Antibody mutations at the surface of an archaeal AsnC/Lrp protein

A tyrosine in a target loop, touched by both antibody chains, is the landmark of this site. The target is an archaeal transcription regulator AsnC/Lrp ligand binding domain-containing protein, and the binder is an antibody Fv. All structures here are computed, so every effect on binding is a prediction rather than a measurement.

Target sequence: MVIGVTMINVLPGYEKAAYRELKNIEGIKDVYHVFGEYDFVVIIDVKDLSILNAVVDRIRESETVTATQTIIGAEL

Starting antibody: VH: QITLKESGPTLVKPTQTLTLTCTVSGFSVKNAIINWIRQPPGKALEWLGVIVTGEVYEYNAAFMSRLTITKDNSKNQVVLTMNNMDPVDTATYYCARVRINEYGELEVYWGQGTLVTVSS VL: DIQMTQSPSSLSASVGDRVTITCKASQDISYLLAWYQQKPGKAPKLLIYDASTRATGVPDRFSGSGYGTDFTFTISSLQPEDIATYFCQQYYDLPWTFGQGTKLEIK

Folding the sequences together gives this model.
């Protein structure tokens, strides 16, 4: 299992639409609306890195999404 | 290059259902942000709703009981349906695309609008 | 719903004049405000978004300022082609709402 944490910025005024869209993406476990440099933080919990990359690509396909940054979890 | 065009009936009788089609060119409607907005004669614009995908949309609460917005990706179209029309619904109806370009700048593309008159 | 109150409702000015239009939101909307120009029988044209950012291709005589509830739109030197109705729009919260507009005429 691979855990990704993706920080997301969205088009101003479209936060509610973006939230609904993110909630509908397969592979996203949790969606958090946050304060600071980013609008959302999502937790991606998937089988492998190739699926993680596909989920991130799907997030970037949305016209509501303006920027992403992903941090990948490491095994201890 | 990027265009939107509203089409549908110009005259509707009270209680009838209005169906308007927004046909787009120069981009795929599939993941595009498309708004519907109307303007009663001499009055302010009123936002009706937005669709991003077939499953992701938001409606103005004032109209949501009689409003449906859908996409037909194969025809590159967005369809507005509004039930139980009343003379107060007489307005010019617009569809509009909102996007961020490759330079991070906001762009809004409006259709030319179509006047819908609701009268006996 | 967030009410947008715009003033004045109409304005008459001469070519070369500085024109100022104001828009007041019924609650704090941060910087999430746009200004549009609309000529008779035409769709609106976006001029300013995020309170102060000019849209692509918009001349620098058009500007905007403000944050929170009080917003200002300015034409620094009025041109004949600027005859139109101007209005604000908030996109802080749904439903998105618009000012009633200011009709601008040339003396």
């Amino acid at each position: 299992m691979v855990i990704g944490v993706t920080m997301i910025n969205v088009l101003p005024g479209y936060e509610k639409a973006a939230y609904r869209e993110l909630k509908n993406i397969e592979g996203i476990k949790d969606v958090y609306h946050v304060f600071g440099e980013y609008d959302f933080v999502v937790i991606i919990d998937v089988k492998d890195l190739s699926i993680l990359n596909a989920v991130v690509d799907r997030i970037r396909e949305s016209e509501t999404v303006t920027a992403t940054q992903t941090i990948i979890g490491a095994e201890l | 290059q990027i265009t939107l065009k509203e089409s549908g009936p110009t005259l509707v009788k009270p209680t009838q259902t209005l169906t308007l089609t927004c046909t787009v060119s120069g981009f795929s409607v599939k993941n595009a942000i498309i708004n519907w907005i109307r303007q009663p004669p001499g009055k302010a614009l009123e936002w009706l709703g937005v669709i991003v995908t077939g499953e992701v949309y938001e409606y103005n609460a004032a109209f949501m009981s009689r409003l449906t917005i859908t996409k037909d990706n194969s025809k590159n179209q967005v369809v507005l349906t509004m039930n139980n029309m009343d003379p107060v619904d007489t307005a010019t109806y617009y569809c509009a695309r909102v996007r961020i370009n490759e330079y991070g700048e906001l762009e809004v593309y409006w259709g030319q609008g179509t006047l819908v008159t609701v009268s006996s | 719903d967030i009410q947008m109150t715009q003033s004045p409702s109409s304005l008459s000015a001469s070519v070369g004049d500085r024109v100022t239009i104001t828009c007041k939101a019924s609650q704090d909307i941060s910087y999430l405000l746009a200004w549009y120009q609309q000529k008779p029988g035409k769709a609106p044209k976006l001029l300013i978004y995020d309170a102060s950012t000019r849209a692509t291709g918009v001349p620098d005589r058009f500007s905007g300022s403000g944050y929170g509830t009080d917003f200002t739109f300015t034409i620094s030197s009025l041109q004949p082609e600027d005859i139109a109705t101007y209005f604000c729009q908030q996109y802080y919260d749904l439903p998105w709402t618009f000012g009633q507009g200011t009709k601008l005429e040339i003396k």

Numbering is sequential along each chain. Every design is made from, and compared with, the best so far, called the incumbent.

What happens when heavy-chain I33->R is combined with light-chain Y91->G and D93->E? In CDR-H1, I33 rests against target Y14, E63 and T64, while in CDR-L3, Y91 meets target P12 and D93 forms a salt bridge with target K16. The design is predicted to bind worse. It cannot be placed reliably on the target. Burying a charge or removing a ring could each be costly, but their effects cannot be separated.

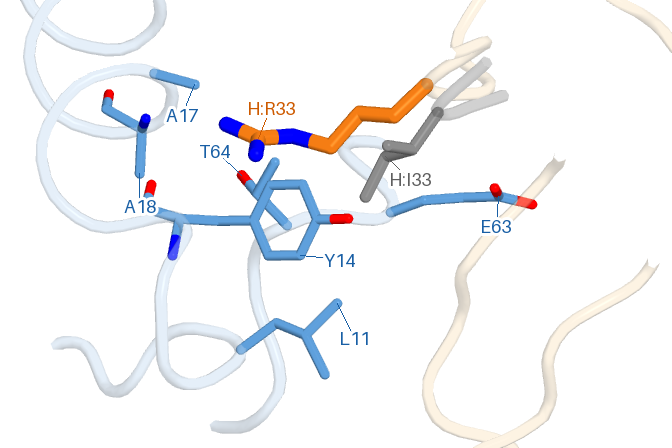
Heavy-chain I33->R is laid onto the incumbent's pose near target Y14, E63 and T64, with the old side chain gray, the new one orange and target residues blue. Dashes in these pictures mark polar contacts in a single prediction; the discussion ignores those that don't recur across predictions.

How does the antibody fare with heavy-chain N31->I and Y57->L plus light-chain Y91->F? N31 grazes target E61 and E63, Y57 grazes target R20, and Y91 lies against target P12. The predicted effect is negative. Each mutation removes a polar group, but without a dependable model of the complex the cause stays open.

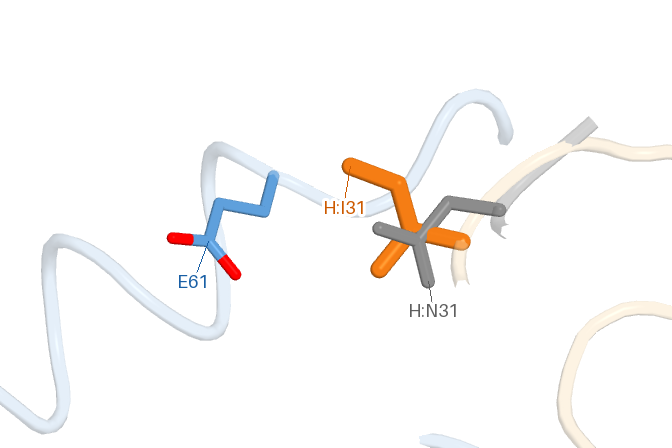
Heavy-chain N31->I is shown beside target E61.

What does heavy-chain N35->V do alone? This CDR-H1 asparagine forms a hydrogen bond with target Y14. The modelled interaction gets weaker, and the starting antibody remains the incumbent. No clear binding arrangement emerges. A valine side chain cannot form hydrogen bonds, which suggests that the target tyrosine needs its polar partner.

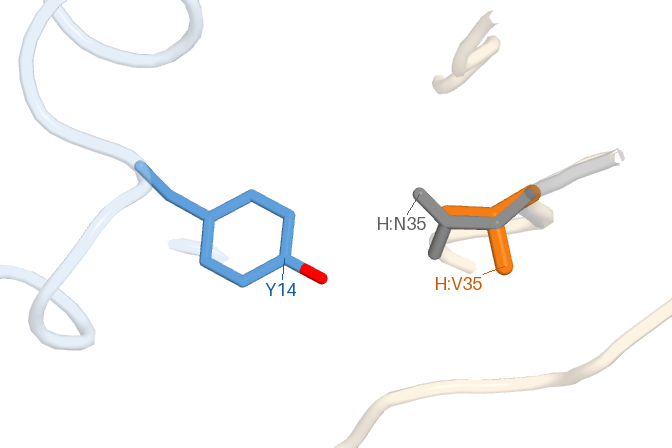
Heavy-chain N35->V is laid onto the incumbent's pose next to target Y14.

What follows from heavy-chain T53->A, in CDR-H2, where threonine only brushes target E21? The modelled interface improves greatly, and this design becomes the incumbent. Alanine settles against target S62, while heavy-chain V52 and E58 gain contact with target E21 and A17, respectively. Target E63 trades a backbone hydrogen bond with heavy-chain I33 for one with heavy-chain N31. The smaller side chain probably lets the neighboring loops sit closer to the target.

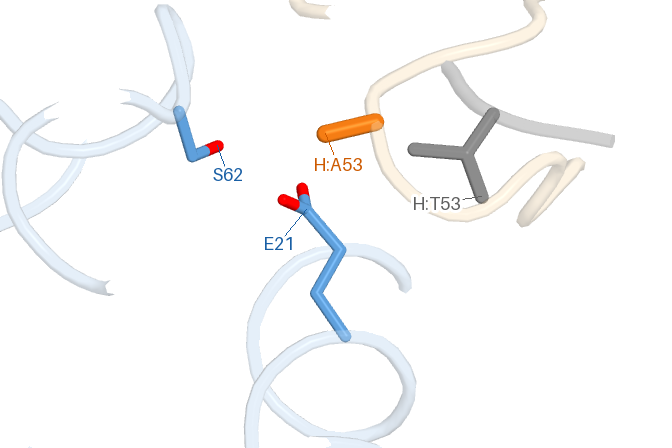
Heavy-chain T53->A appears with target E21 and S62.

What is the effect of heavy-chain V52->D with light-chain Y91->K and L94->S? V52 contacts target A17, E21 and T64, Y91 contacts target P12, and L94 contacts target G13. This combination is predicted to be very harmful, and it yields no trustworthy placement. Aspartate near target E21 could cause repulsion, although all three mutations put more polar groups at packing positions and any could contribute.

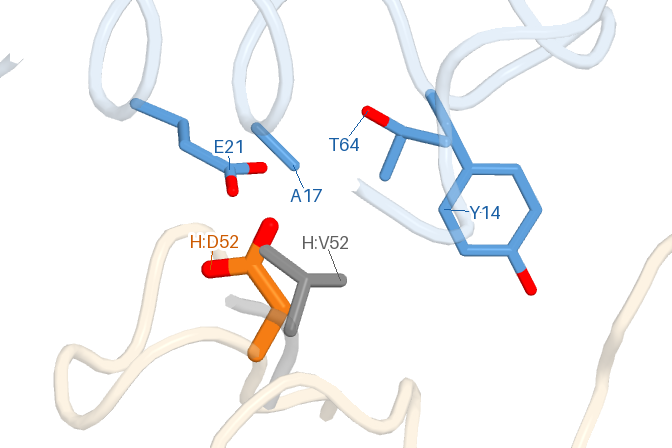
Heavy-chain V52->D is shown among target Y14, A17, E21 and T64.

How does heavy-chain Y57->T play out, given that this CDR-H2 residue now makes a backbone hydrogen bond to target R20? The design is predicted to bind better, so the mutation is carried forward. Threonine keeps the bond, which needs no particular side chain. Relative to the incumbent, heavy-chain I100 gains packing with target T66, and light-chain L94 replaces light-chain W96 against target Y14. The benefit may come from a shift in how the antibody sits, since the local contact does not explain it.

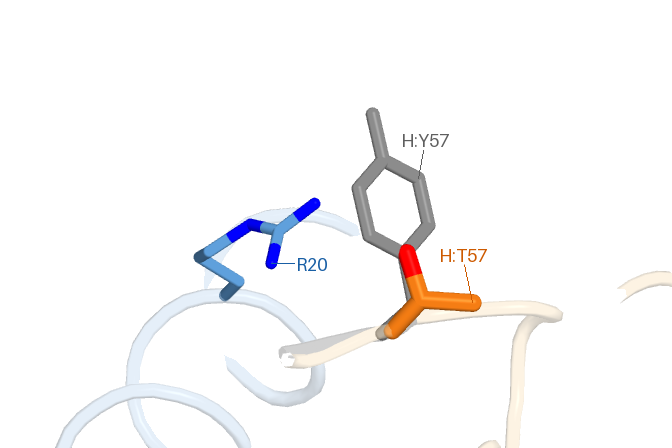
Heavy-chain Y57->T is drawn beside target R20.

What comes of heavy-chain V56->Y? This CDR-H2 valine nestles against A17, R20 and E21 on a target helix. The modelled interface deteriorates sharply. Of those partners, tyrosine keeps only R20, and the salt bridge from heavy-chain E58 to target R20 disappears. The ring is probably too bulky to lie where valine does.

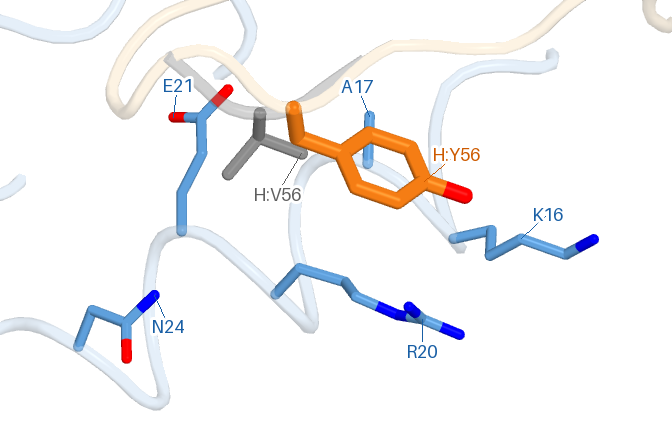
Heavy-chain V56->Y appears with target K16, A17, R20, E21 and N24.

What comes of heavy-chain V56->I, replacing the same valine against target A17, R20 and E21? The mutation is predicted to be harmless but brings no clear gain, so valine stays. Isoleucine keeps all these contacts. The helix surface seems to accept either branched aliphatic side chain.

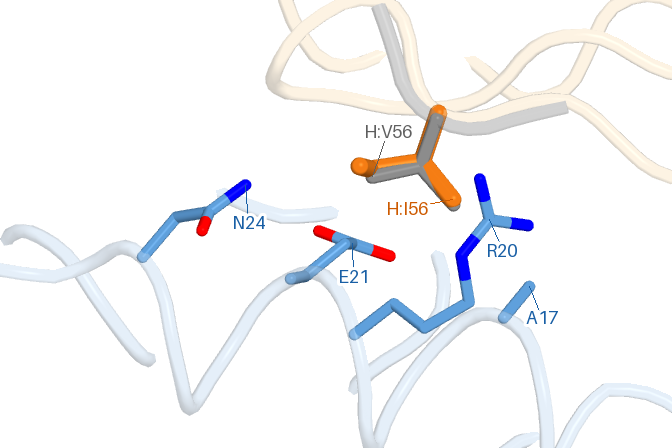
Heavy-chain V56->I appears with target A17, R20, E21 and N24.

How do light-chain Y91->I, L94->K and W96->L work together in CDR-L3? In the incumbent, L94 lies against target G13 and Y14, while Y91 and W96 only skim target P12 and Y14, respectively. The modelled interaction gets weaker. K94 forms a hydrogen bond to the backbone of target G13 but gives up the packing, I91 touches the target only lightly, and L96 has no consistent partner. The salt bridge between heavy-chain E58 and target R20 also goes. These losses plausibly outweigh the new bond, though no single mutation can be blamed.

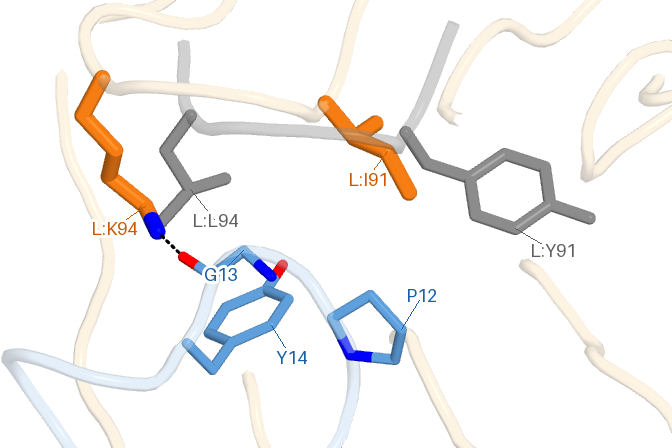
Light-chain L94->K and Y91->I are shown with target P12, G13 and Y14.

What results from heavy-chain A53->S and I100->K with light-chain Y92->E? A53 sits against target S62, I100 in CDR-H3 covers target L11 and T66, and Y92 brushes target P12 and G13. The predicted effect is positive, and all three mutations enter the incumbent. S53 forms hydrogen bonds with target E21 and R58, along with a backbone bond to E21. K100 preserves the packing, presumably through its hydrocarbon stem, and E92 bonds backbone to backbone with target G13. Serine may suit its charged surroundings by offering a hydroxyl with little bulk, but the credit belongs to the set.

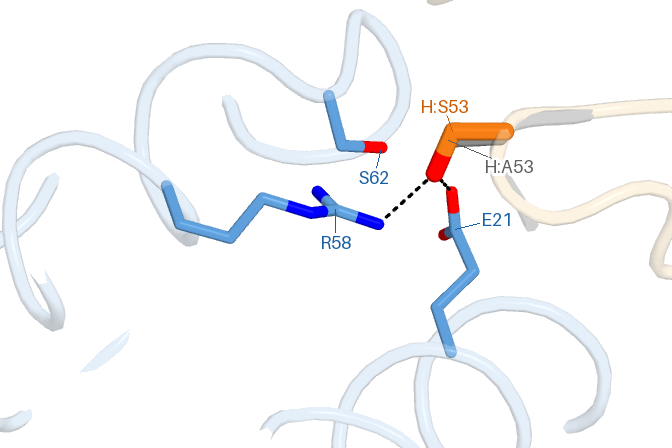
Heavy-chain A53->S is drawn with target E21, R58 and S62.

What does heavy-chain A32->Y do at a CDR-H1 position that makes only glancing contact with target E63? The design is predicted to bind much worse, and its position on the target is uncertain. A large ring may distort the loop, whose flanking residues both engage target E63. Light contact need not mean spare room.

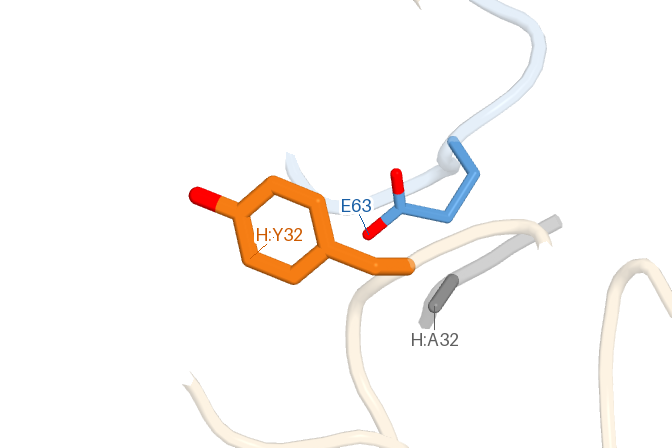
Heavy-chain A32->Y is shown near target E63.

How does the interface respond to heavy-chain N31->Y and I33->V with light-chain L94->R? N31 touches target E61 and bonds to the backbone of target E63, I33 meets target Y14, E63 and T64, and L94 meets target G13 and Y14. The modelled interface deteriorates. Y31 adds packing with target R58 and a hydrogen bond to target E61, V33 keeps its partners, and light-chain Y91 and W96 gain packing. However, R94 exchanges its packing for a bond to the backbone of target G13, light-chain E92 loses its own bond there, and heavy-chain E58 loses its salt bridge. The resemblance to the design with light-chain K94 casts suspicion on a long positive side chain at that position, without isolating it.

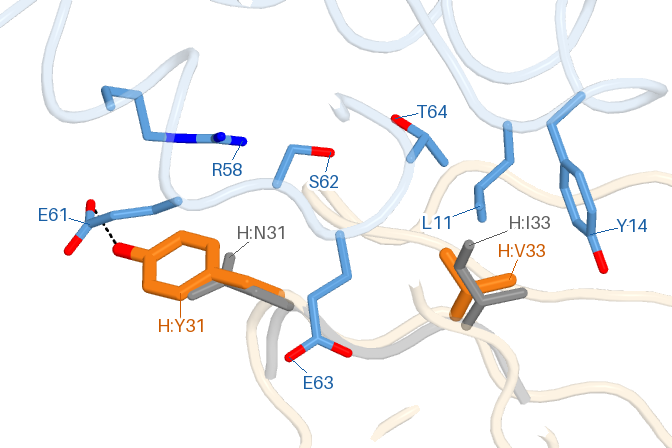
Heavy-chain I33->V and N31->Y appear with target residues including Y14, R58, E61, E63 and T64.

What happens with heavy-chain V98->Y, where the CDR-H3 valine presses against target Y14? The mutation is predicted to be harmful. Tyrosine reaches target L11 as well as Y14, and heavy-chain V52 and R99 gain contact with target Y14 and E63, respectively, but heavy-chain K100 loses target T66. The ring may push the loop into a poorer fit despite the added contacts.

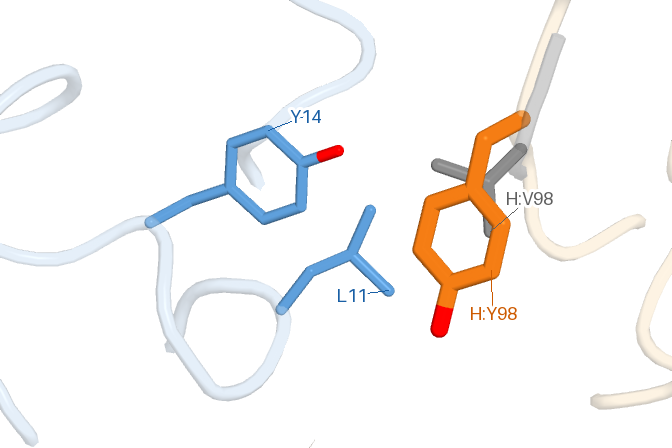
Heavy-chain V98->Y is drawn with target L11 and Y14.

How does light-chain E92->D fare, given the glutamate's backbone hydrogen bond with target G13? The predicted effect is essentially neutral, and the incumbent keeps glutamate. Aspartate makes the same bond. Because only main-chain atoms take part, the length of the acidic side chain probably matters little.

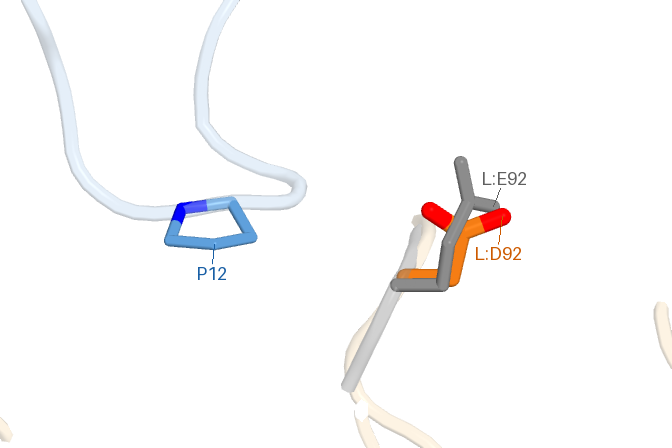
Light-chain E92->D is shown near target P12.

What follows from heavy-chain S53->F, where serine forms hydrogen bonds with target E21 and R58? The modelled interaction gets weaker, so serine stays. Phenylalanine leans on target E21 and S62, but the hydrogen bonds are gone. Together with the advantage of alanine over threonine, this suggests a tight space suited to a small residue.

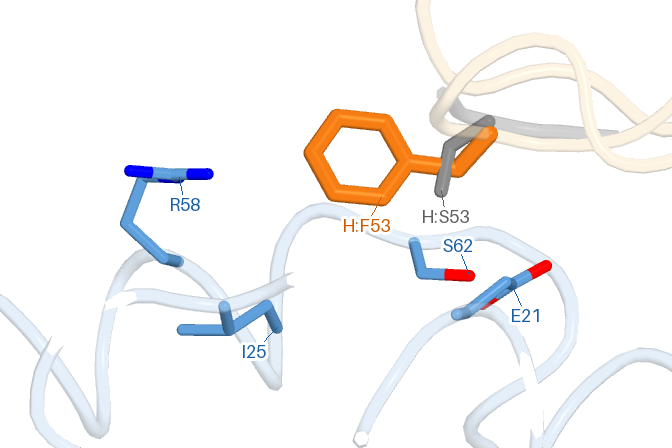
Heavy-chain S53->F appears with target E21, I25, R58 and S62.

The best design overall carries heavy-chain T53->S, Y57->T and I100->K with light-chain Y92->E. It is predicted to bind far better than the starting antibody, and its interface is modelled with confidence.

Final antibody: VH: QITLKESGPTLVKPTQTLTLTCTVSGFSVKNAIINWIRQPPGKALEWLGVIVSGEVTEYNAAFMSRLTITKDNSKNQVVLTMNNMDPVDTATYYCARVRKNEYGELEVYWGQGTLVTVSS VL: DIQMTQSPSSLSASVGDRVTITCKASQDISYLLAWYQQKPGKAPKLLIYDASTRATGVPDRFSGSGYGTDFTFTISSLQPEDIATYFCQQYEDLPWTFGQGTKLEIK

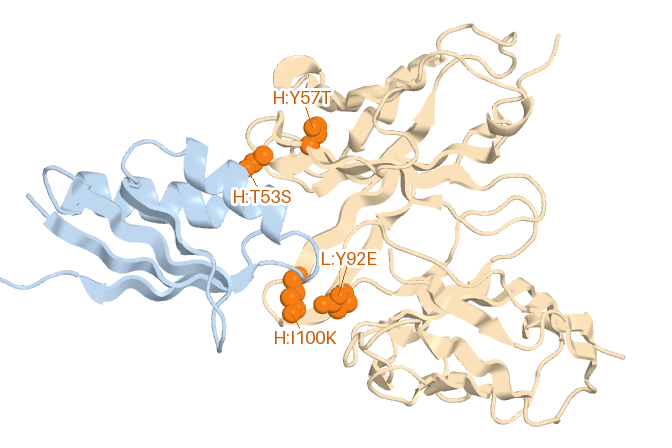
The whole final complex shows the target in pale blue and the antibody in pale orange, with side chains that differ from the start as orange spheres.

The predictions favor surrounding target Y14 with aliphatic side chains, namely heavy-chain I33, V50 and V98 and light-chain L94, with heavy-chain N35 as its hydrogen-bond partner. Along the target helix bearing A17, R20 and E21, they favor a heavy chain with valine at 52, a small residue at 53, valine or isoleucine at 56, threonine over tyrosine at 57, and a salt bridge from E58. Target E63 is held by the backbone of heavy-chain N31 and the charge of heavy-chain R97. Lysine or isoleucine at heavy-chain 100 can cover target L11 and T66, light-chain L32 covers target P12, and either acidic residue at light-chain 92 keeps the backbone bond to target G13.

The predictions argue against aromatic rings at heavy-chain 32, 53, 56 and 98, and against removing the polar group at heavy-chain 35. Charges at heavy-chain 33 and 52 or light-chain 91 and 94 also look unfavorable, although that evidence comes only from combined mutations.